The starting design is a nanobody that sits against its target, the UPF0235 protein AMJ72_04490 from Pseudomonadota, mainly through CDR2 and CDR3.

Target: MPAWCRRDGPDLVLIVHLQPRASHDELAGIAGEALKIRIAAPPVDGKANDRLIIFLARVFDVPRSMVRLEHGASGRHKRVRVRSPRRLPPGFDWP

Starting nanobody: EVQLVESGGGVVQPGGSLRLSCAASGFTFSDYITYWYRQAAGIERELIAYIMPGDIIFYVDSVKGRFTISRDNSENTMYLQMNSLRAEDTGLYYCARSTYESTSGGLATAVIDHWGQGTLVTVSS

Structure prediction before any mutation:
């Protein structure tokens, strides 16, 4: 089981290292125990968190309501649940 | 018929730049995952980068900060801008496309179903 992702029944639980203020949204690979994600949003008042939710919903092809930030609202390391993902992006060892 | 045709390869000195193109016919890029792969002599093709529907981009570590993938949907063409080229970047560069195929349980997995012919990049010392 990779440190950055586990299954919980039909769900994926991700450990995300969020990099705000990017030029675009991007899956940026694995850094230690986290999936790095770059987000084109400032790190203020939940804007980066909101855009992260939208981005992950697109990545896994689920409605926004299926993606929930569980922990890490104020930090760059976040625990994010994706309920019943419908697809997996290539290039990662998904559990 | 689905076709992918690469161009823009050539000989370049270390530190130089090249821009590869992948012209597509028979499908709309924005609906698919499309990829750049490369193959050096004697090894298997390796993933370089891809772009998914919704402009979701991925790069492997060895090319981050040096290569930029993009798509121009009006031209139905994908690009790979390669900067700061190194000898280890030498190889045959392919574009590819995948669809998602559903499995039992509803999860779709990406399956590459078309490859281009490749364009050669030589970084000479």
């Amino acid at each position: 089981m990779p440190a950055w992702c586990r299954r919980d029944g039909p769900d994926l639980v991700l450990i995300v290292h969020l990099q705000p203020r990017a030029s675009h949204d991007e899956l940026a690979g694995i850094a230690g125990e986290a999936l790095k994600i770059r987000i084109a949003a400032p790190p203020v008042d939940g804007k980066a968190n909101d855009r992260l939710i939208i981005f992950l919903a697109r990545v896994f092809d689920v409605p926004r309501s299926m993606v929930r930030l569980e922990h890490g609202a104020s930090g760059r390391h976040k625990r994010v649940r994706v309920r019943s993902p419908r697809r997996l992006p290539p290039g990662f060892d998904w559990p | 018929e689905v076709q992918l045709v690469e161009s823009g390869g050539g000989v370049v000195q270390p530190g130089g730049s090249l821009r590869l193109s992948c012209a597509a016919s028979g499908f709309t890029f924005s609906d698919y995952i499309t990829y750049w792969y490369r193959q050096a002599a004697g090894i298997e093709r390796e993933l370089i980068a891809y772009i998914m529907p919704g402009d979701i981009i991925f790069y492997v570590d060895s090319v981050k900060g040096r290569f930029t993938i993009s798509r121009d949907n009006s031209e139905n063409t994908m690009y790979l801008q390669m900067n700061s080229l190194r000898a280890e970047d030498t190889g045959l560069y392919y574009c590819a496309r995948s669809t998602y195929e559903s499995t039992s349980g509803g999860l779709a997995t990406a399956v590459i179903d078309h490859w281009g012919q490749g364009t050669l990049v030589t970084v000479s010392s």

Numbering runs sequentially along each chain, not by an antibody scheme. CDR2 lies along the target strand at E26 and L27 and reaches the helix bearing F55, R58 and V59. CDR3 meets the target loop at R86 to L88, while binder I33, Y35 and Y50 gather around target P90. All structures and binding effects here are computed predictions, not laboratory measurements.

Each round modifies the incumbent, the best design so far.

## Round 1

What do I57L in CDR2 and Y100W in CDR3 do together?

Result: The modelled interaction gets much stronger, and both are kept. Binder L57 retains the backbone hydrogen bond with target L27, adds another with D25 and packs against H24 and E26. Binder W100 trades a hydrogen bond to target L88 for packing, while binder A108 gains a backbone bond there. Better backbone pairing may explain the gain, though neither substitution is isolated.

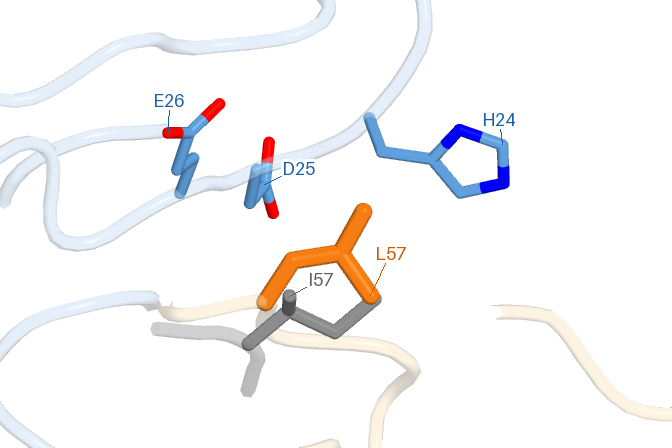
I57L beside target H24, D25 and E26, with the old side chain gray, the new one orange and target residues blue. In every panel, a dashed line is a polar contact in that particular model; the text follows the consensus of the predictions, so the two can differ.

## Round 2

How does CDR3 take L107I and A108K?

Result: The pair outperforms in silico and joins the incumbent. Binder I107 keeps target R87 and L88 but leaves R86, while binder K108 preserves alanine's backbone bonds with target R86 and L88. These contacts do not explain the gain.

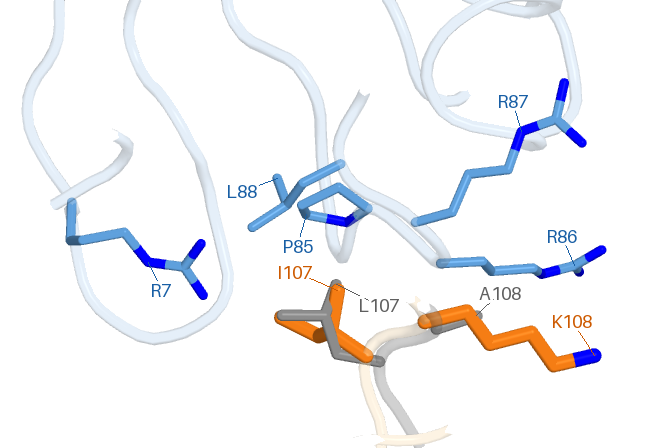
L107I and A108K near target R7 and P85 to L88.

## Round 3

What happens when Y50E puts an acid in CDR2?

Result: It is predicted to be strongly deleterious and is dropped. Tyrosine rests on target P90 and hydrogen-bonds to its backbone. With glutamate, no reliable placement emerges, suggesting that the ring against proline matters.

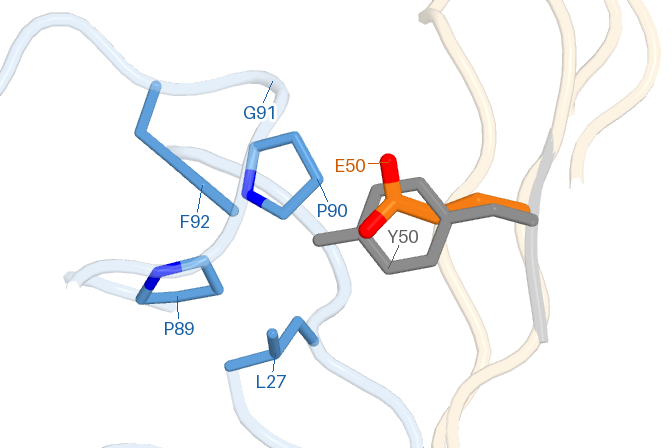
Y50E overlaid on the incumbent's pose, near target L27 and P89 to F92.

## Round 4

Do the aromatic substitutions D55Y and L57F suit CDR2?

Result: They underperform in silico, so the incumbent stays. Binder position 55 only grazes the target with either residue. Binder F57 loses leucine's packing on target E26 and backbone bond with D25, perhaps because the ring fits poorly there.

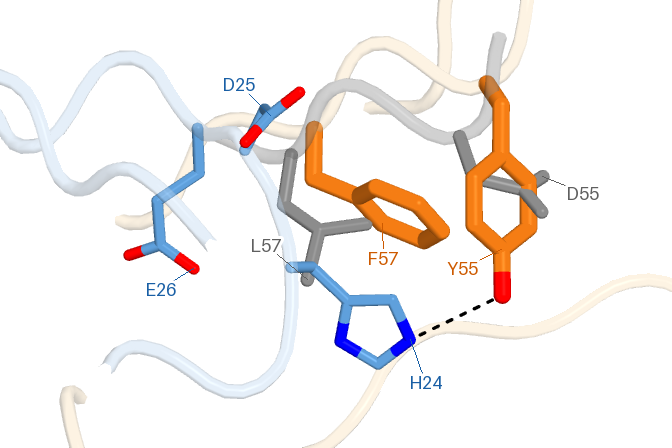
L57F and D55Y with target H24, D25 and E26.

## Round 5

What follows from reversing an earlier substitution with W100Y and adding S102P in CDR3?

Result: The modelled interaction gets much weaker, and neither is kept. Binder Y100 holds target R87 but loses L88, and binder A110 leaves target P90. Binder position 102 makes no lasting contact either way, but proline could reshape the loop, so either substitution may be responsible.

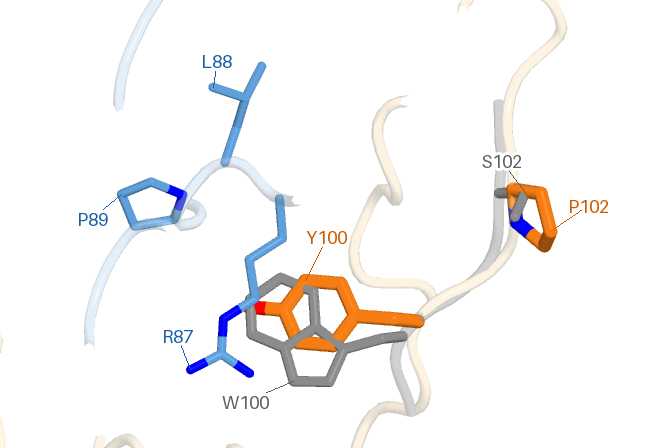
W100Y and S102P with target R87, L88 and P89.

## Round 6

Does the more hydrophobic T109L matter in CDR3?

Result: It is predicted to be neutral and is not adopted. Leucine packs against target L88, which threonine only brushes. An added contact need not improve a design.

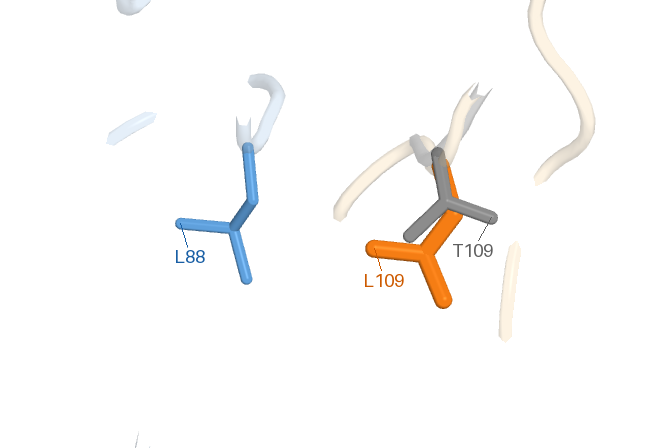
T109L beside target L88.

## Round 7

What does removing a CDR2 ring with Y59I do?

Result: The modelled interaction is about the same, and tyrosine stays. Isoleucine still touches target E26 and adds backbone bonds to L27 and R38. The binder's hydrogen bonds to target D25 and A28 disappear, possibly offsetting those gains.

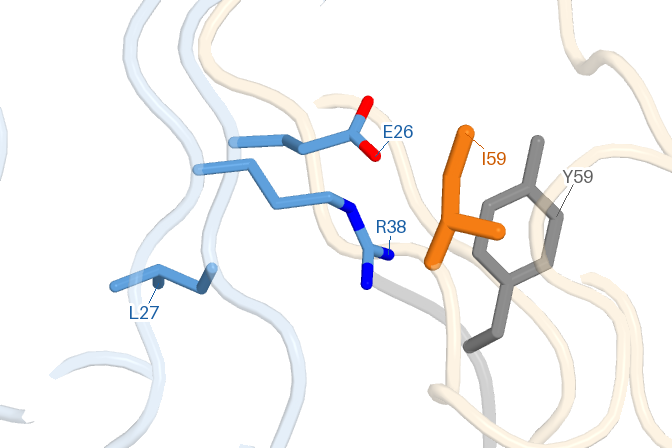
Y59I with target E26, L27 and R38.

## Round 8

How does CDR2 respond to M52W and P53G?

Result: The pair underperforms in silico and is discarded. Tryptophan settles against target V59, R87 and P89, which methionine only skims, but binder I56 loses target V59. Binder position 53 still hardly reaches target R58. Crowding by tryptophan or extra flexibility from glycine could be the cost.

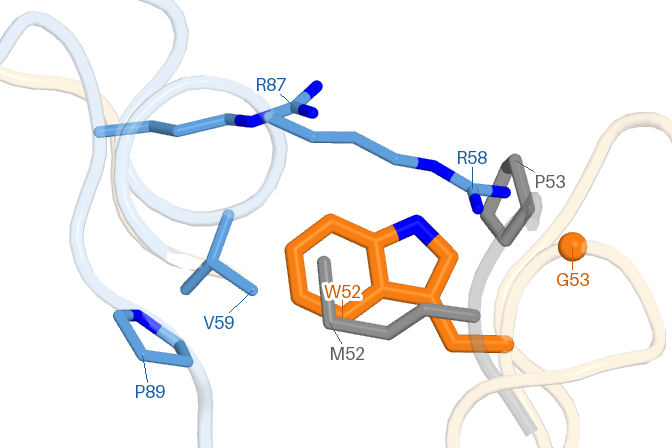
M52W and P53G among target R58, V59, R87 and P89.

## Round 9

What if CDR2 becomes more polar through I56E and F58T?

Result: This is predicted to be highly deleterious, and the incumbent stands. Binder I56 normally covers target F55, R58 and V59, and binder F58 covers target L27, G91 and F92. The variant cannot be placed with confidence, plausibly because this largely nonpolar surface needs hydrophobic partners.

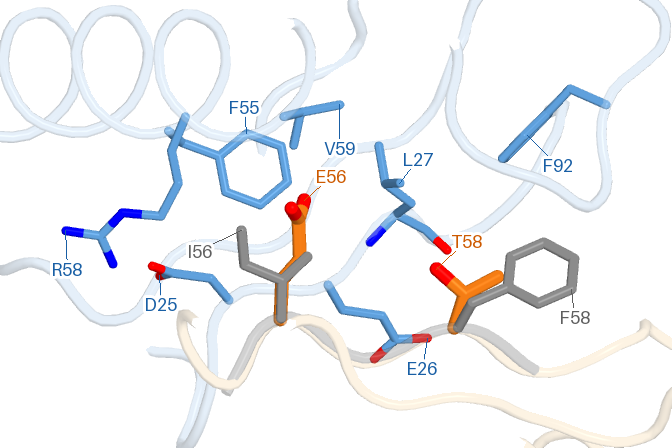
I56E and F58T overlaid on the incumbent's pose, near target L27, F55, R58, V59 and F92.

## Round 10

How do arginines fare in CDR2 and CDR3, as L57R and W100R?

Result: They underperform badly in silico and are dropped. Binder R57 still touches target H24 but loses the backbone bonds with D25 and L27. Binder R100 abandons target R87 and L88 for a salt bridge with D61, which apparently cannot repay the lost pairing and packing.

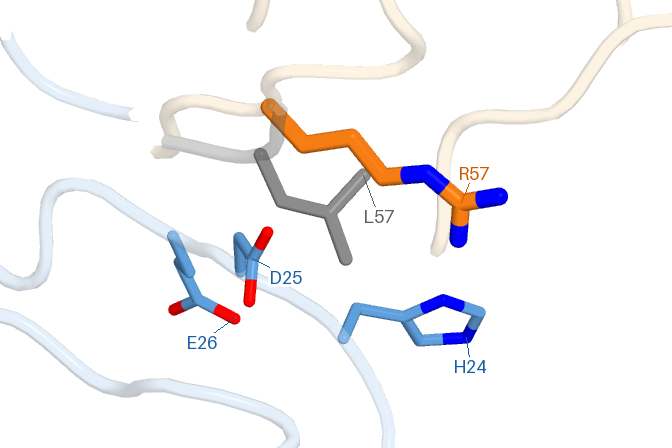
L57R beside target H24, D25 and E26.

## Round 11

What comes of I107D and K108Y in CDR3?

Result: The modelled interaction gets far weaker, so neither carries forward. Binder D107 forms a salt bridge with target R7 but stops packing on R87. Binder Y108 keeps the backbone bonds, while binder I33 loses target P90. Placing a charge against target L88 may be costly, though tyrosine could also contribute.

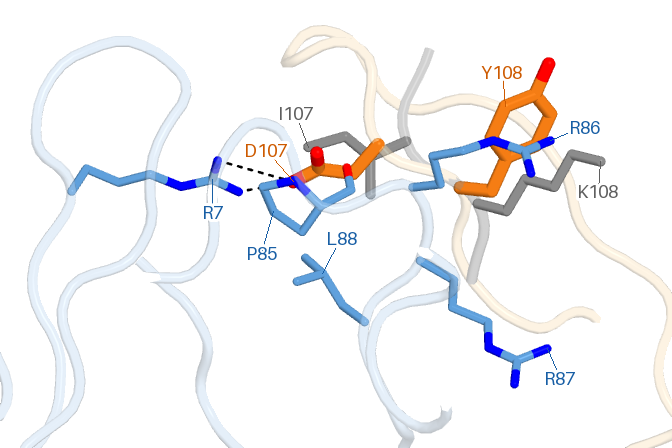
K108Y and I107D near target R7 and P85 to L88.

## Round 12

Do the conservative F58Y in CDR2 and K108R in CDR3 make a difference?

Result: They are predicted to be strongly deleterious and are set aside. Binder Y58 loses target G91, and binder W100 loses target L88. Binder R108 gains a salt bridge with target D61 but brings its charge close to R86 and R87. Repulsion or a poorly accommodated hydroxyl might account for the decline.

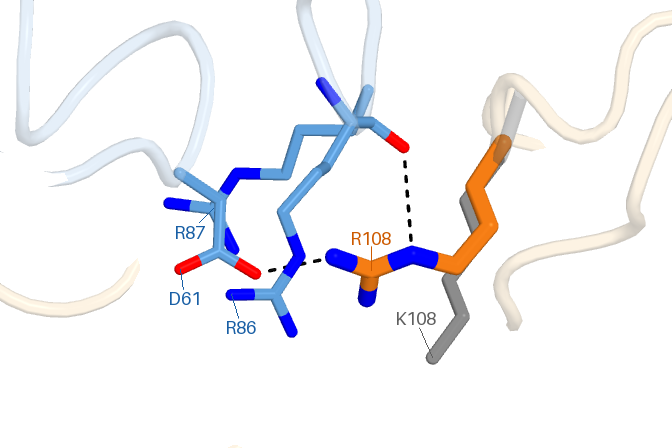
K108R with target D61, R86 and R87.

## Round 13

What is the effect of I56N and L57H in CDR2?

Result: The variant greatly underperforms in silico, leaving the incumbent in place. No dependable binding geometry is predicted. Polar replacements probably disrupt isoleucine's packing on the target helix, leucine's fit along target H24 to L27, or both.

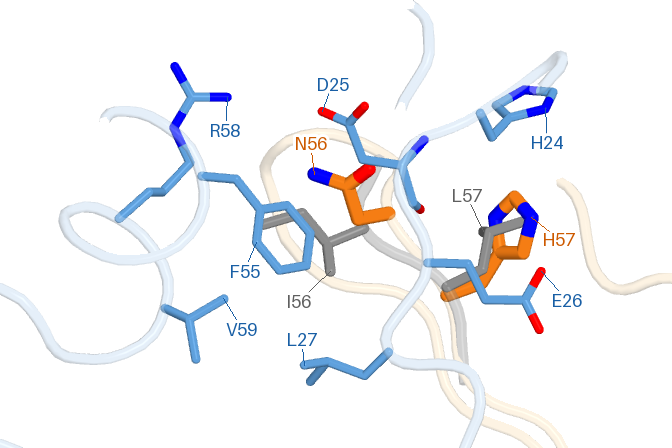
I56N and L57H overlaid on the incumbent's pose, near target H24 to L27, F55, R58 and V59.

## Round 14

What happens when G54Y replaces a CDR2 glycine with a large side chain?

Result: It is predicted to be beneficial and enters the incumbent. Glycine scarcely reaches target R58, whereas tyrosine packs against it. Aromatic rings pair well with arginine's flat, charged group, a plausible reason for this gain.

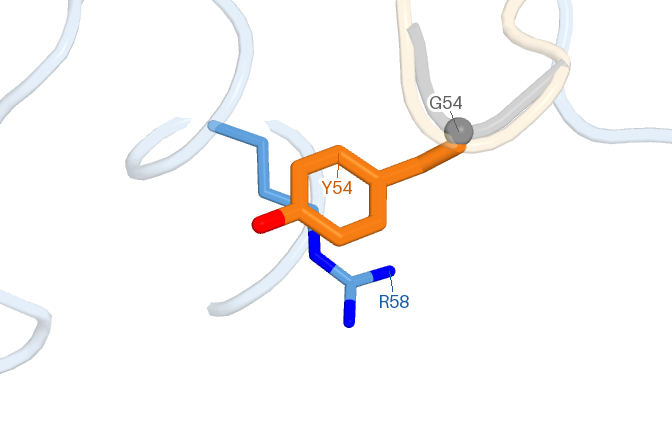
G54Y beside target R58.

## Round 15

How does an uncharged amide, Y50N, fare in CDR2?

Result: The modelled interaction gets much weaker, and tyrosine remains. As with glutamate, no convincing pose emerges. This points to the loss of tyrosine's contacts with target P90, rather than charge alone.

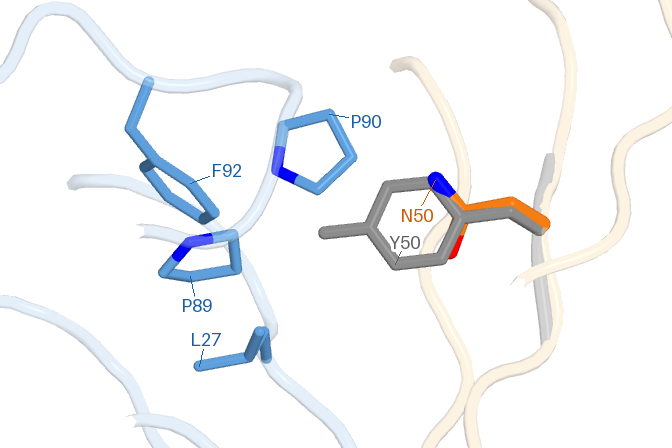
Y50N overlaid on the incumbent's pose, near target L27, P89, P90 and F92.

## Round 16

What about I56L and L57F, which keep these CDR2 positions hydrophobic?

Result: They underperform by a wide margin in silico and are not kept. Binder L56 touches target F55 and V59 just as isoleucine does, while binder F57 again loses the backbone bond with target D25. Shape seems to matter, but these contacts do not fully explain so large a drop.

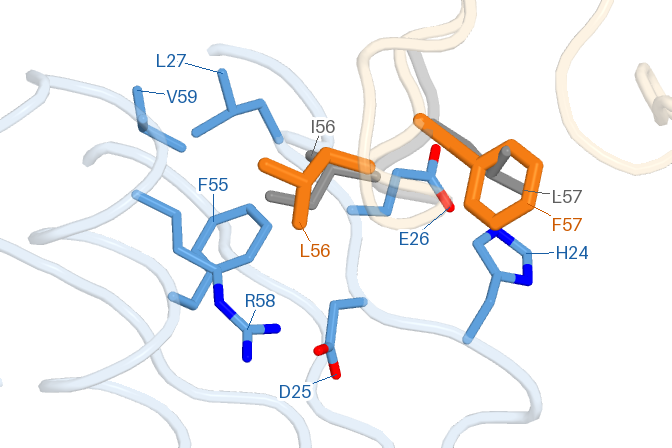
L57F and I56L with target H24 to L27, F55, R58 and V59.

## What the predictions favor

The best design carries I57L, Y100W, L107I, A108K and G54Y. It far outperforms the start in silico, with a confidently predicted interface.

Final nanobody: EVQLVESGGGVVQPGGSLRLSCAASGFTFSDYITYWYRQAAGIERELIAYIMPYDILFYVDSVKGRFTISRDNSENTMYLQMNSLRAEDTGLYYCARSTWESTSGGIKTAVIDHWGQGTLVTVSS

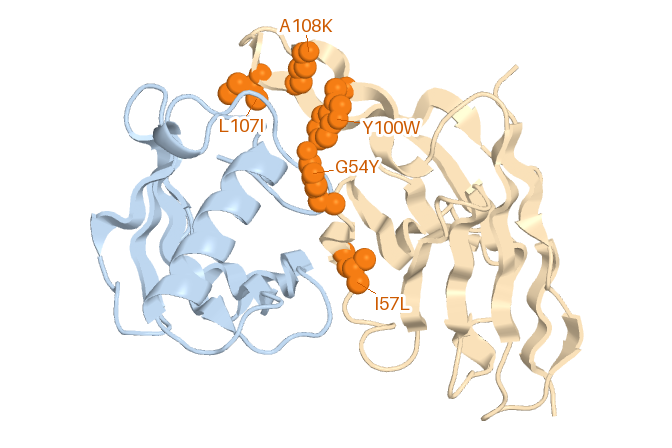
The final complex, with the target pale blue, the binder pale orange and side chains that differ from the start as orange spheres.

Around target P90, the predictions favor tyrosine at binder position 50, accompanied by I33, Y35 and A110. Against the target helix, they favor an aromatic Y54 and a branched, hydrophobic I56 in the binder. Binder L57 suits backbone pairing with target D25 and L27, and binder F58 offers a nonpolar ring to target G91 and F92. In CDR3, the preferred combination has W100 and I107 packing on target R87 and L88, with binder K108 pairing along that loop's backbone.

The predictions disfavor polar or charged replacements at the hydrophobic and aromatic positions, and salt bridges gained at the expense of packing. Even conservative swaps can be costly, although most come in pairs here, so individual preferences remain inferences.